Side-chain variation in a minibinder against a monooxygenase

The target was a monooxygenase, represented by this sequence: MSAKILQINYKLNGPRAEYERENLPYAQPIADIPGLRWKVWIINEAQSEAGGVYLFDDDAAVKAFLDGPIIAEMKGDPTLSIKAFDVIAELTTITRGPVK

The starting design was a 91-residue minibinder: MKKYKKKEIGEFTFMLIIILKGKDKYLIGFWVKKGNKSVQANITKEASEEELRKILEEFKKEVKKEFGKEGEEVAEELIKEAEEFIKEFNQ

The two are predicted to dock like this:
Amino acid sequence: MSAKILQINYKLNGPRAEYERENLPYAQPIADIPGLRWKVWIINEAQSEAGGVYLFDDDAAVKAFLDGPIIAEMKGDPTLSIKAFDVIAELTTITRGPVK
Amino acid sequence: MKKYKKKEIGEFTFMLIIILKGKDKYLIGFWVKKGNKSVQANITKEASEEELRKILEEFKKEVKKEFGKEGEEVAEELIKEAEEFIKEFNQ
Repeated sequence: MSAKILQINYKLNGPRAEYERENLPYAQPIADIPGLRWKVWIINEAQSEAGGVYLFDDDAAVKAFLDGPIIAEMKGDPTLSIKAFDVIAELTTITRGPVK
Repeated sequence: MKKYKKKEIGEFTFMLIIILKGKDKYLIGFWVKKGNKSVQANITKEASEEELRKILEEFKKEVKKEFGKEGEEVAEELIKEAEEFIKEFNQ
């Protein structure tokens, strides 16, 4: 199985503290998504952008997440950006990327 | 509104998330796991309560196929929790 990176970004519509407060109750449900190894929550207030970088076990886990209720809830947002990437294992291991 | 539960039963773990989007419109995700194997059910669109119940029954059959009677019992507990969430949404 080849690990996959999923990057999801969208417009941040309010202050960072509000974003964090609104999302805190959903962090544990995301942590329990099948096949998710980790998520790093990311934000750029200067560019009004927030999102996450997710490491999944494989394509099937990514597809299941993308077909699930959390992403379905977001699909009305025209600023939503979803990108999936293969992990280049050898290069990532050399640079000690956290892919396990 | 969103409701979530994760529960361990013996060697199994189940997870249930249900999101109420509007009257009789749900988004759902479930899984049952034992070791490195899992059975999942997700939908790509909003489901009515009737559709959710059909999906739950089909999910139970798939869990039984993968994990046998013990898995079926775990899926039955997941279904009971899902019914409680639906009841709470209707209050």

Every structure and binding outcome described here came from computation rather than experiment.

The first design carried I17R, in the binder's second strand, and its predicted affinity was compromised relative to the start. Neither protein could be placed on the target with confidence, so no contacts explained the cost of exchanging a hydrophobic side chain for a charged one. The start remained the incumbent, the best design so far.

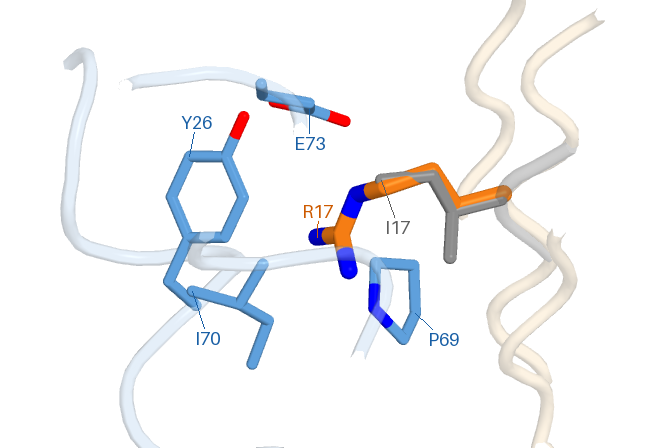
I17R near target Y26, P69, I70 and E73, with the old binder laid onto the new pose, the old side chain gray, the new one orange and target residues blue. Each close-up shows one of several predicted models, with close polar atoms joined by dashes; the text follows the consensus of the predictions, so the two can differ.

Scoring of M15Q, also in the second strand, placed its predicted binding below the incumbent's. Glutamine offered a polar side chain of about methionine's length, but without a reliable pose its effect could not be traced.

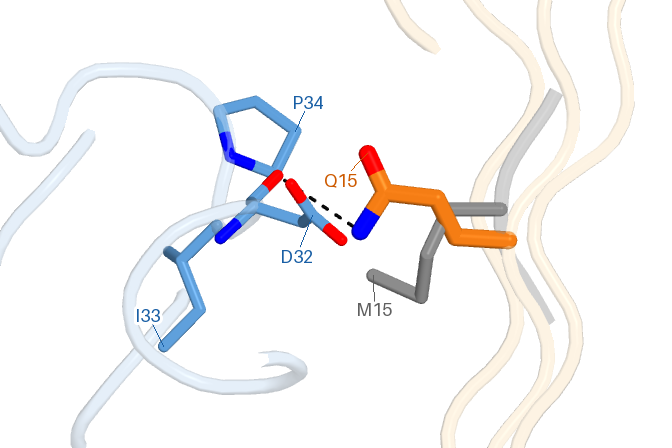
M15Q beside target D32, I33 and P34.

Following W31M, in the third strand, modelled binding was reduced. A broad aromatic ring gave way to a smaller, flexible chain, although the placement of both binders was too uncertain to identify a lost contact.

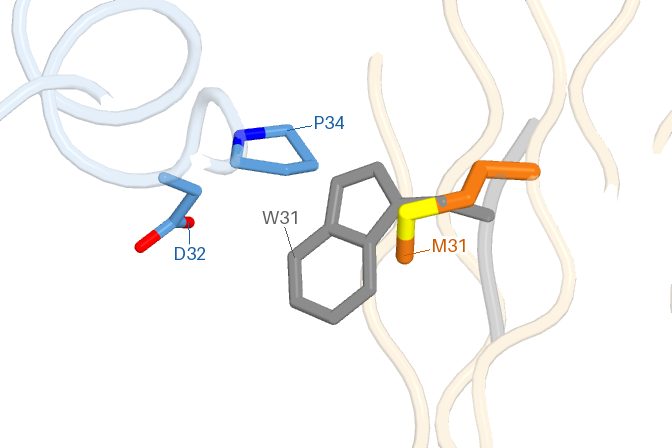
W31M beside target D32 and P34.

Per the model, G29E probably impaired recognition of the target. It put a charged side chain at a third-strand position that had none, and again no dependable complex was available to explain the result.

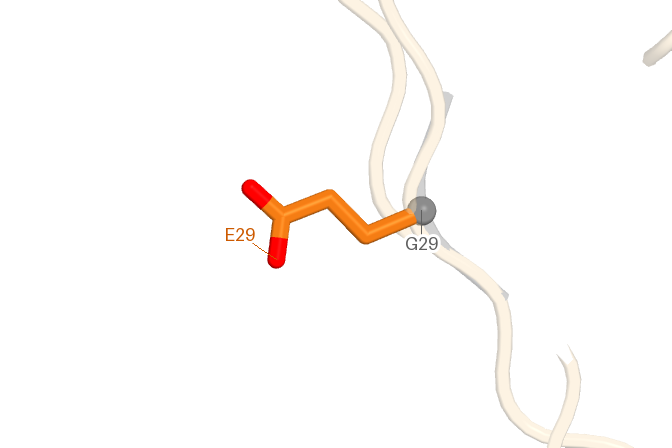
G29E, with the old binder laid onto the new pose and no target residue near enough to draw.

Q40S, in the fourth strand, could be called a loss for predicted binding. Serine shortened a polar side chain, but the binding mode stayed unresolved, and the start was retained.

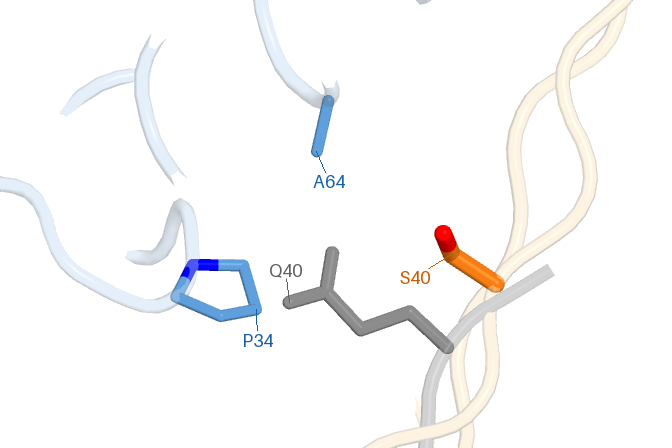
Q40S beside target P34 and A64.

For the fourth-strand pair S38L and I43N, predicted affinity was improved. The binder now adopted a credible pose, in which its L38 rested against target P34 and its N43 grazed target D67. Leucine plausibly suited the nonpolar proline ring, and asparagine the polar surroundings of an aspartate, but neither mutation was tested alone. Both were carried forward in the new incumbent.

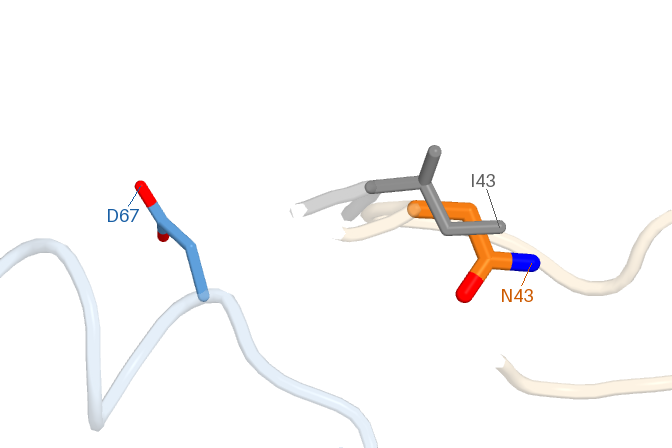
I43N beside target D67.

Scoring of K2L, in the first strand, placed its predicted binding far above the incumbent's. Lysine and leucine both lay against target Y26, while binder L27 lost its contact with target P69, so the contacts alone did not explain the gain. Leucine may have covered the tyrosine ring without bringing a charge into a nonpolar patch. K2L was kept.

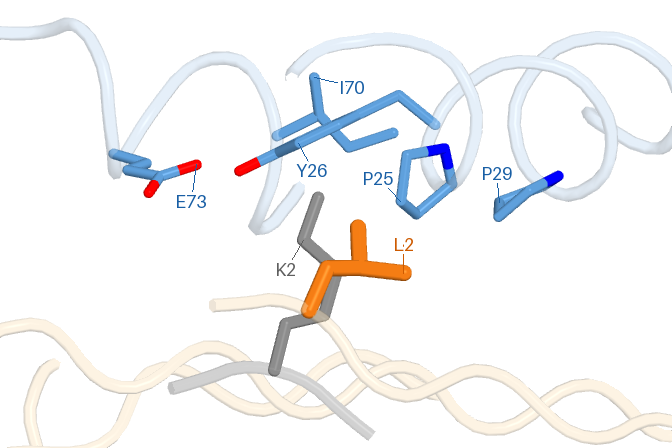
K2L among target P25, Y26, P29, I70 and E73.

Following I17R, now made in this incumbent, modelled binding was sharply reduced. Binder I17 had packed against target P29 and P69, whereas the arginine variant could no longer be positioned reliably. Two proline rings probably offered little to compensate for burying a long, charged side chain.

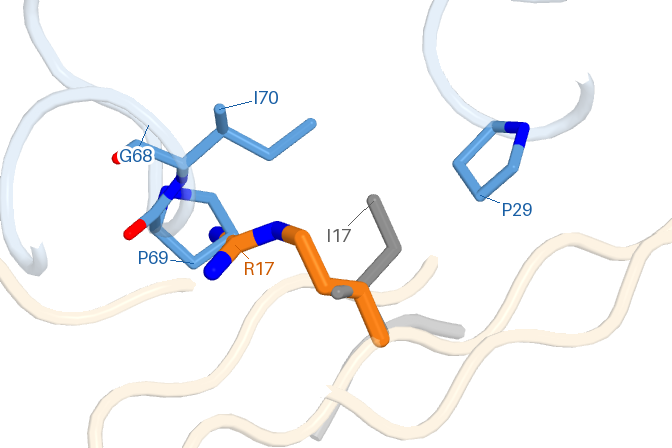
I17R near target P29, G68, P69 and I70, with the variant laid onto the earlier design's pose.

Per the model, L38I with T44Y probably left recognition of the target about the same. In the fourth strand, isoleucine preserved leucine's contact with target P34, while tyrosine met target D67 instead of the G68 and P69 touched by threonine. Binder L27 regained target P69 as binder W31 lost it, and binder K33 lost both its hydrogen bond to the target D32 backbone and its contact with target P34. These changes may have offset one another, and neither mutation was kept.

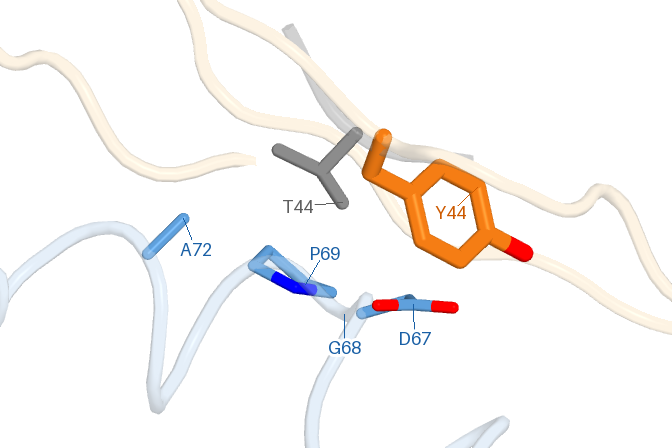
T44Y beside target D67, G68, P69 and A72.

The first-strand pair L2F and K6N amounted to a heavy loss for predicted binding. Phenylalanine reached target P25 as well as Y26, and asparagine made a hydrogen bond to target D32 where lysine had supplied packing and a salt bridge. Binder Y4 also lost target Q28, and binder I17 exchanged target P29 for I70. Either the bulkier ring or the missing charge could have been responsible.

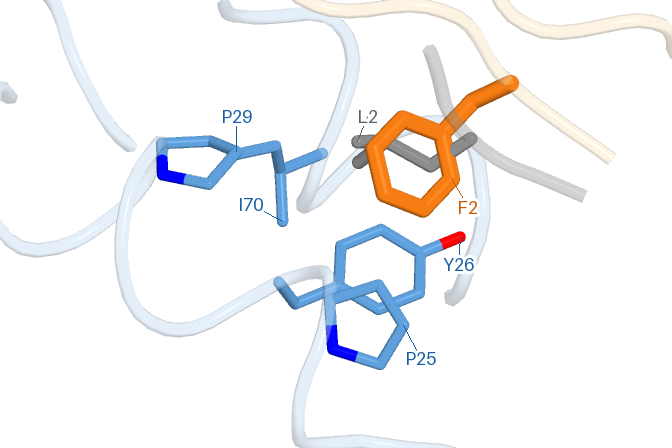
L2F among target P25, Y26, P29 and I70.

Predicted affinity for K33Y, in the third strand, was severely compromised. Tyrosine kept lysine's contact with target P34 but not its hydrogen bond to the target D32 backbone. Binder N36, in the adjoining loop, lost hydrogen bonds to the backbone of target G35 and L36, and binder I17 again traded target P29 for I70. New contacts from binder W31 to target G68 and binder L38 to target A64 did not compensate. Since the lysine's hydrogen bond had vanished without net cost in the L38I and T44Y design, the wider rearrangement seemed the likelier cause.

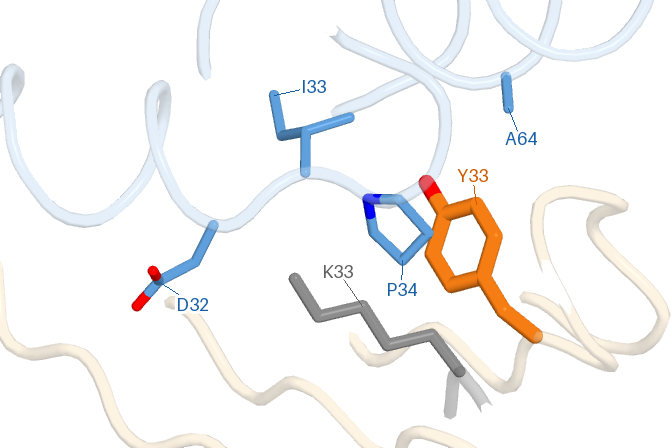
K33Y beside target D32, I33, P34 and A64.

Scoring of Y4N, in the first strand, put its expected binding below the incumbent's. Tyrosine had spanned target Q28, P29 and D32 and hydrogen-bonded to the aspartate, whereas asparagine reached only P29. Binder K6 lost its salt bridge to target D32, and binder K33 its hold on target D32 and P34. Binder L2 gained target P29, binder M15 gained target I33, and binder K21 formed a salt bridge with target E73, but these apparently mattered less than the network around the aspartate.

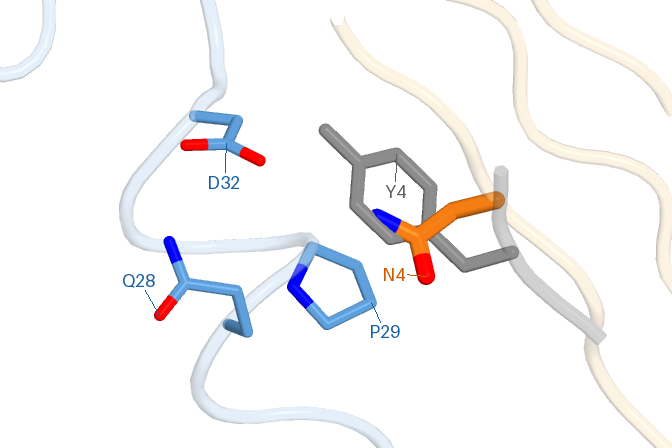
Y4N beside target Q28, P29 and D32.

Following L2H, modelled binding was greatly reduced. Histidine retained leucine's contact with target Y26, added packing against target P25 and hydrogen-bonded to that proline's backbone. The extra contacts did not account for the decline, which suggested that a polar ring suited this largely nonpolar patch less well than leucine.

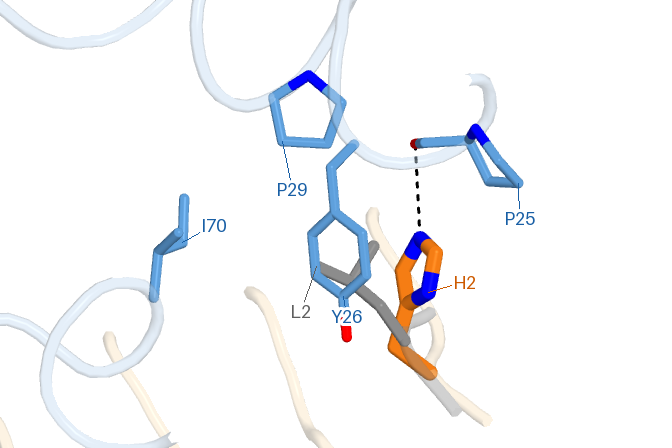
L2H among target P25, Y26, P29 and I70.

Per the model, T44W probably impaired recognition of the target, and by a wide margin. Tryptophan kept threonine's contacts with target G68 and P69 and extended to D67 and A72. Binder M15 gained target P34, while binder I17 once more left target P29 for I70. Because tyrosine had been tolerated here alongside L38I, an aromatic ring was not necessarily harmful, but the larger indole may have shifted the sheet on the target.

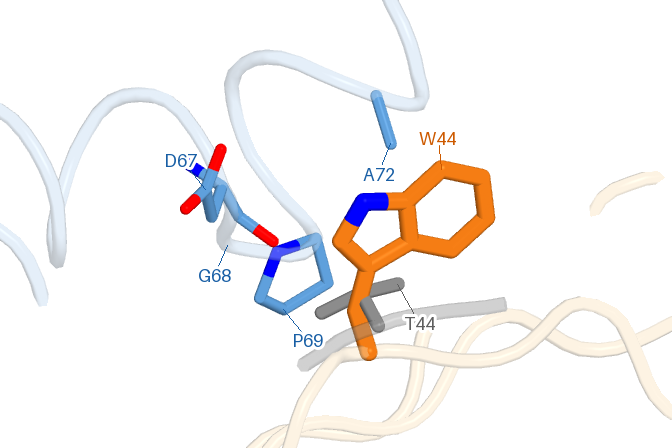
T44W beside target D67, G68, P69 and A72.

L2Y counted as a large loss for predicted binding. Tyrosine lay against target P25 and hydrogen-bonded to its backbone but gave up leucine's contact with target Y26. Binder Y4 lost target Q28, and binder M15 gained target P34. All three rings tried at binder position 2 had thus reached target P25 in much poorer designs, consistent with a site better fitted by a compact aliphatic side chain.

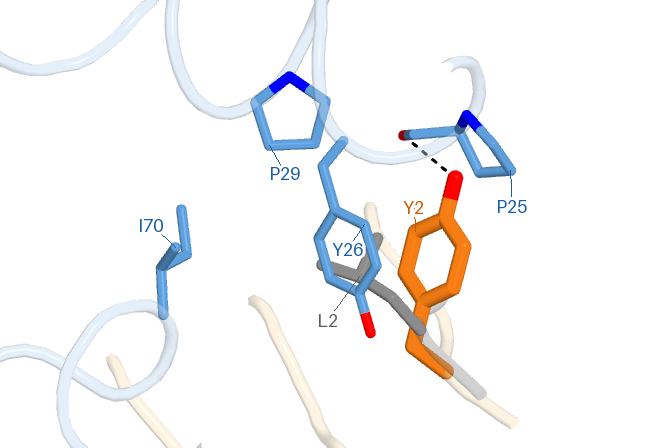
L2Y among target P25, Y26, P29 and I70.

Predicted affinity for I28A, in the third strand, was improved. Isoleucine and alanine each made only marginal contact with target P69, so the benefit was probably indirect. Binder W31 exchanged target P69 for A64, binder N43 gained a hydrogen bond to the target D67 backbone, and binder N36 lost its bond to target L36. The smaller side chain may have let the sheet settle differently, and the mutation was kept.

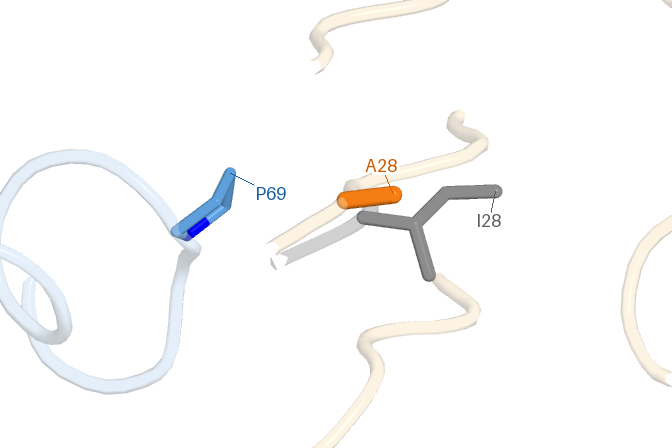
I28A beside target P69.

The best design overall combined K2L, I28A, S38L and I43N, had a confidently modelled interface, and ranked far above the start in predicted binding. Its sequence was: MLKYKKKEIGEFTFMLIIILKGKDKYLAGFWVKKGNKLVQANNTKEASEEELRKILEEFKKEVKKEFGKEGEEVAEELIKEAEEFIKEFNQ

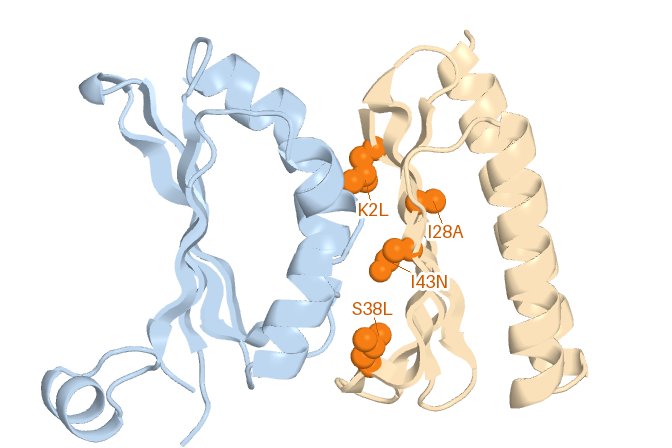
The final complex, with the target pale blue, the binder pale orange and side chains that differ from the start as orange spheres.

The predictions favored a binder sheet that laid hydrophobic side chains across the target's proline-rich surface. Binder L2 covered target Y26 and P29, binder I17 bridged target P29 and P69, and binder I19 and L27 together met target P69, I70, A72 and E73. Binder W31 and L38 converged on target P34. Polar recognition centered on target D32, which received a hydrogen bond from binder Y4, a salt bridge from binder K6, a bond to its backbone from binder K33 and packing from binder M15. Binder N36 and N43 added hydrogen bonds to the target backbone at G35 and D67, respectively.

On the binder, the models therefore preferred leucine at position 2, tyrosine at 4, lysine at 33 and possibly at 6, an aliphatic residue at 17 and probably at 38, and a small residue at 28. They disfavored lysine or a ring at 2, a short polar side chain at 4, arginine at 17, tyrosine at 33 and tryptophan at 44, even where the substitution added contacts with the target.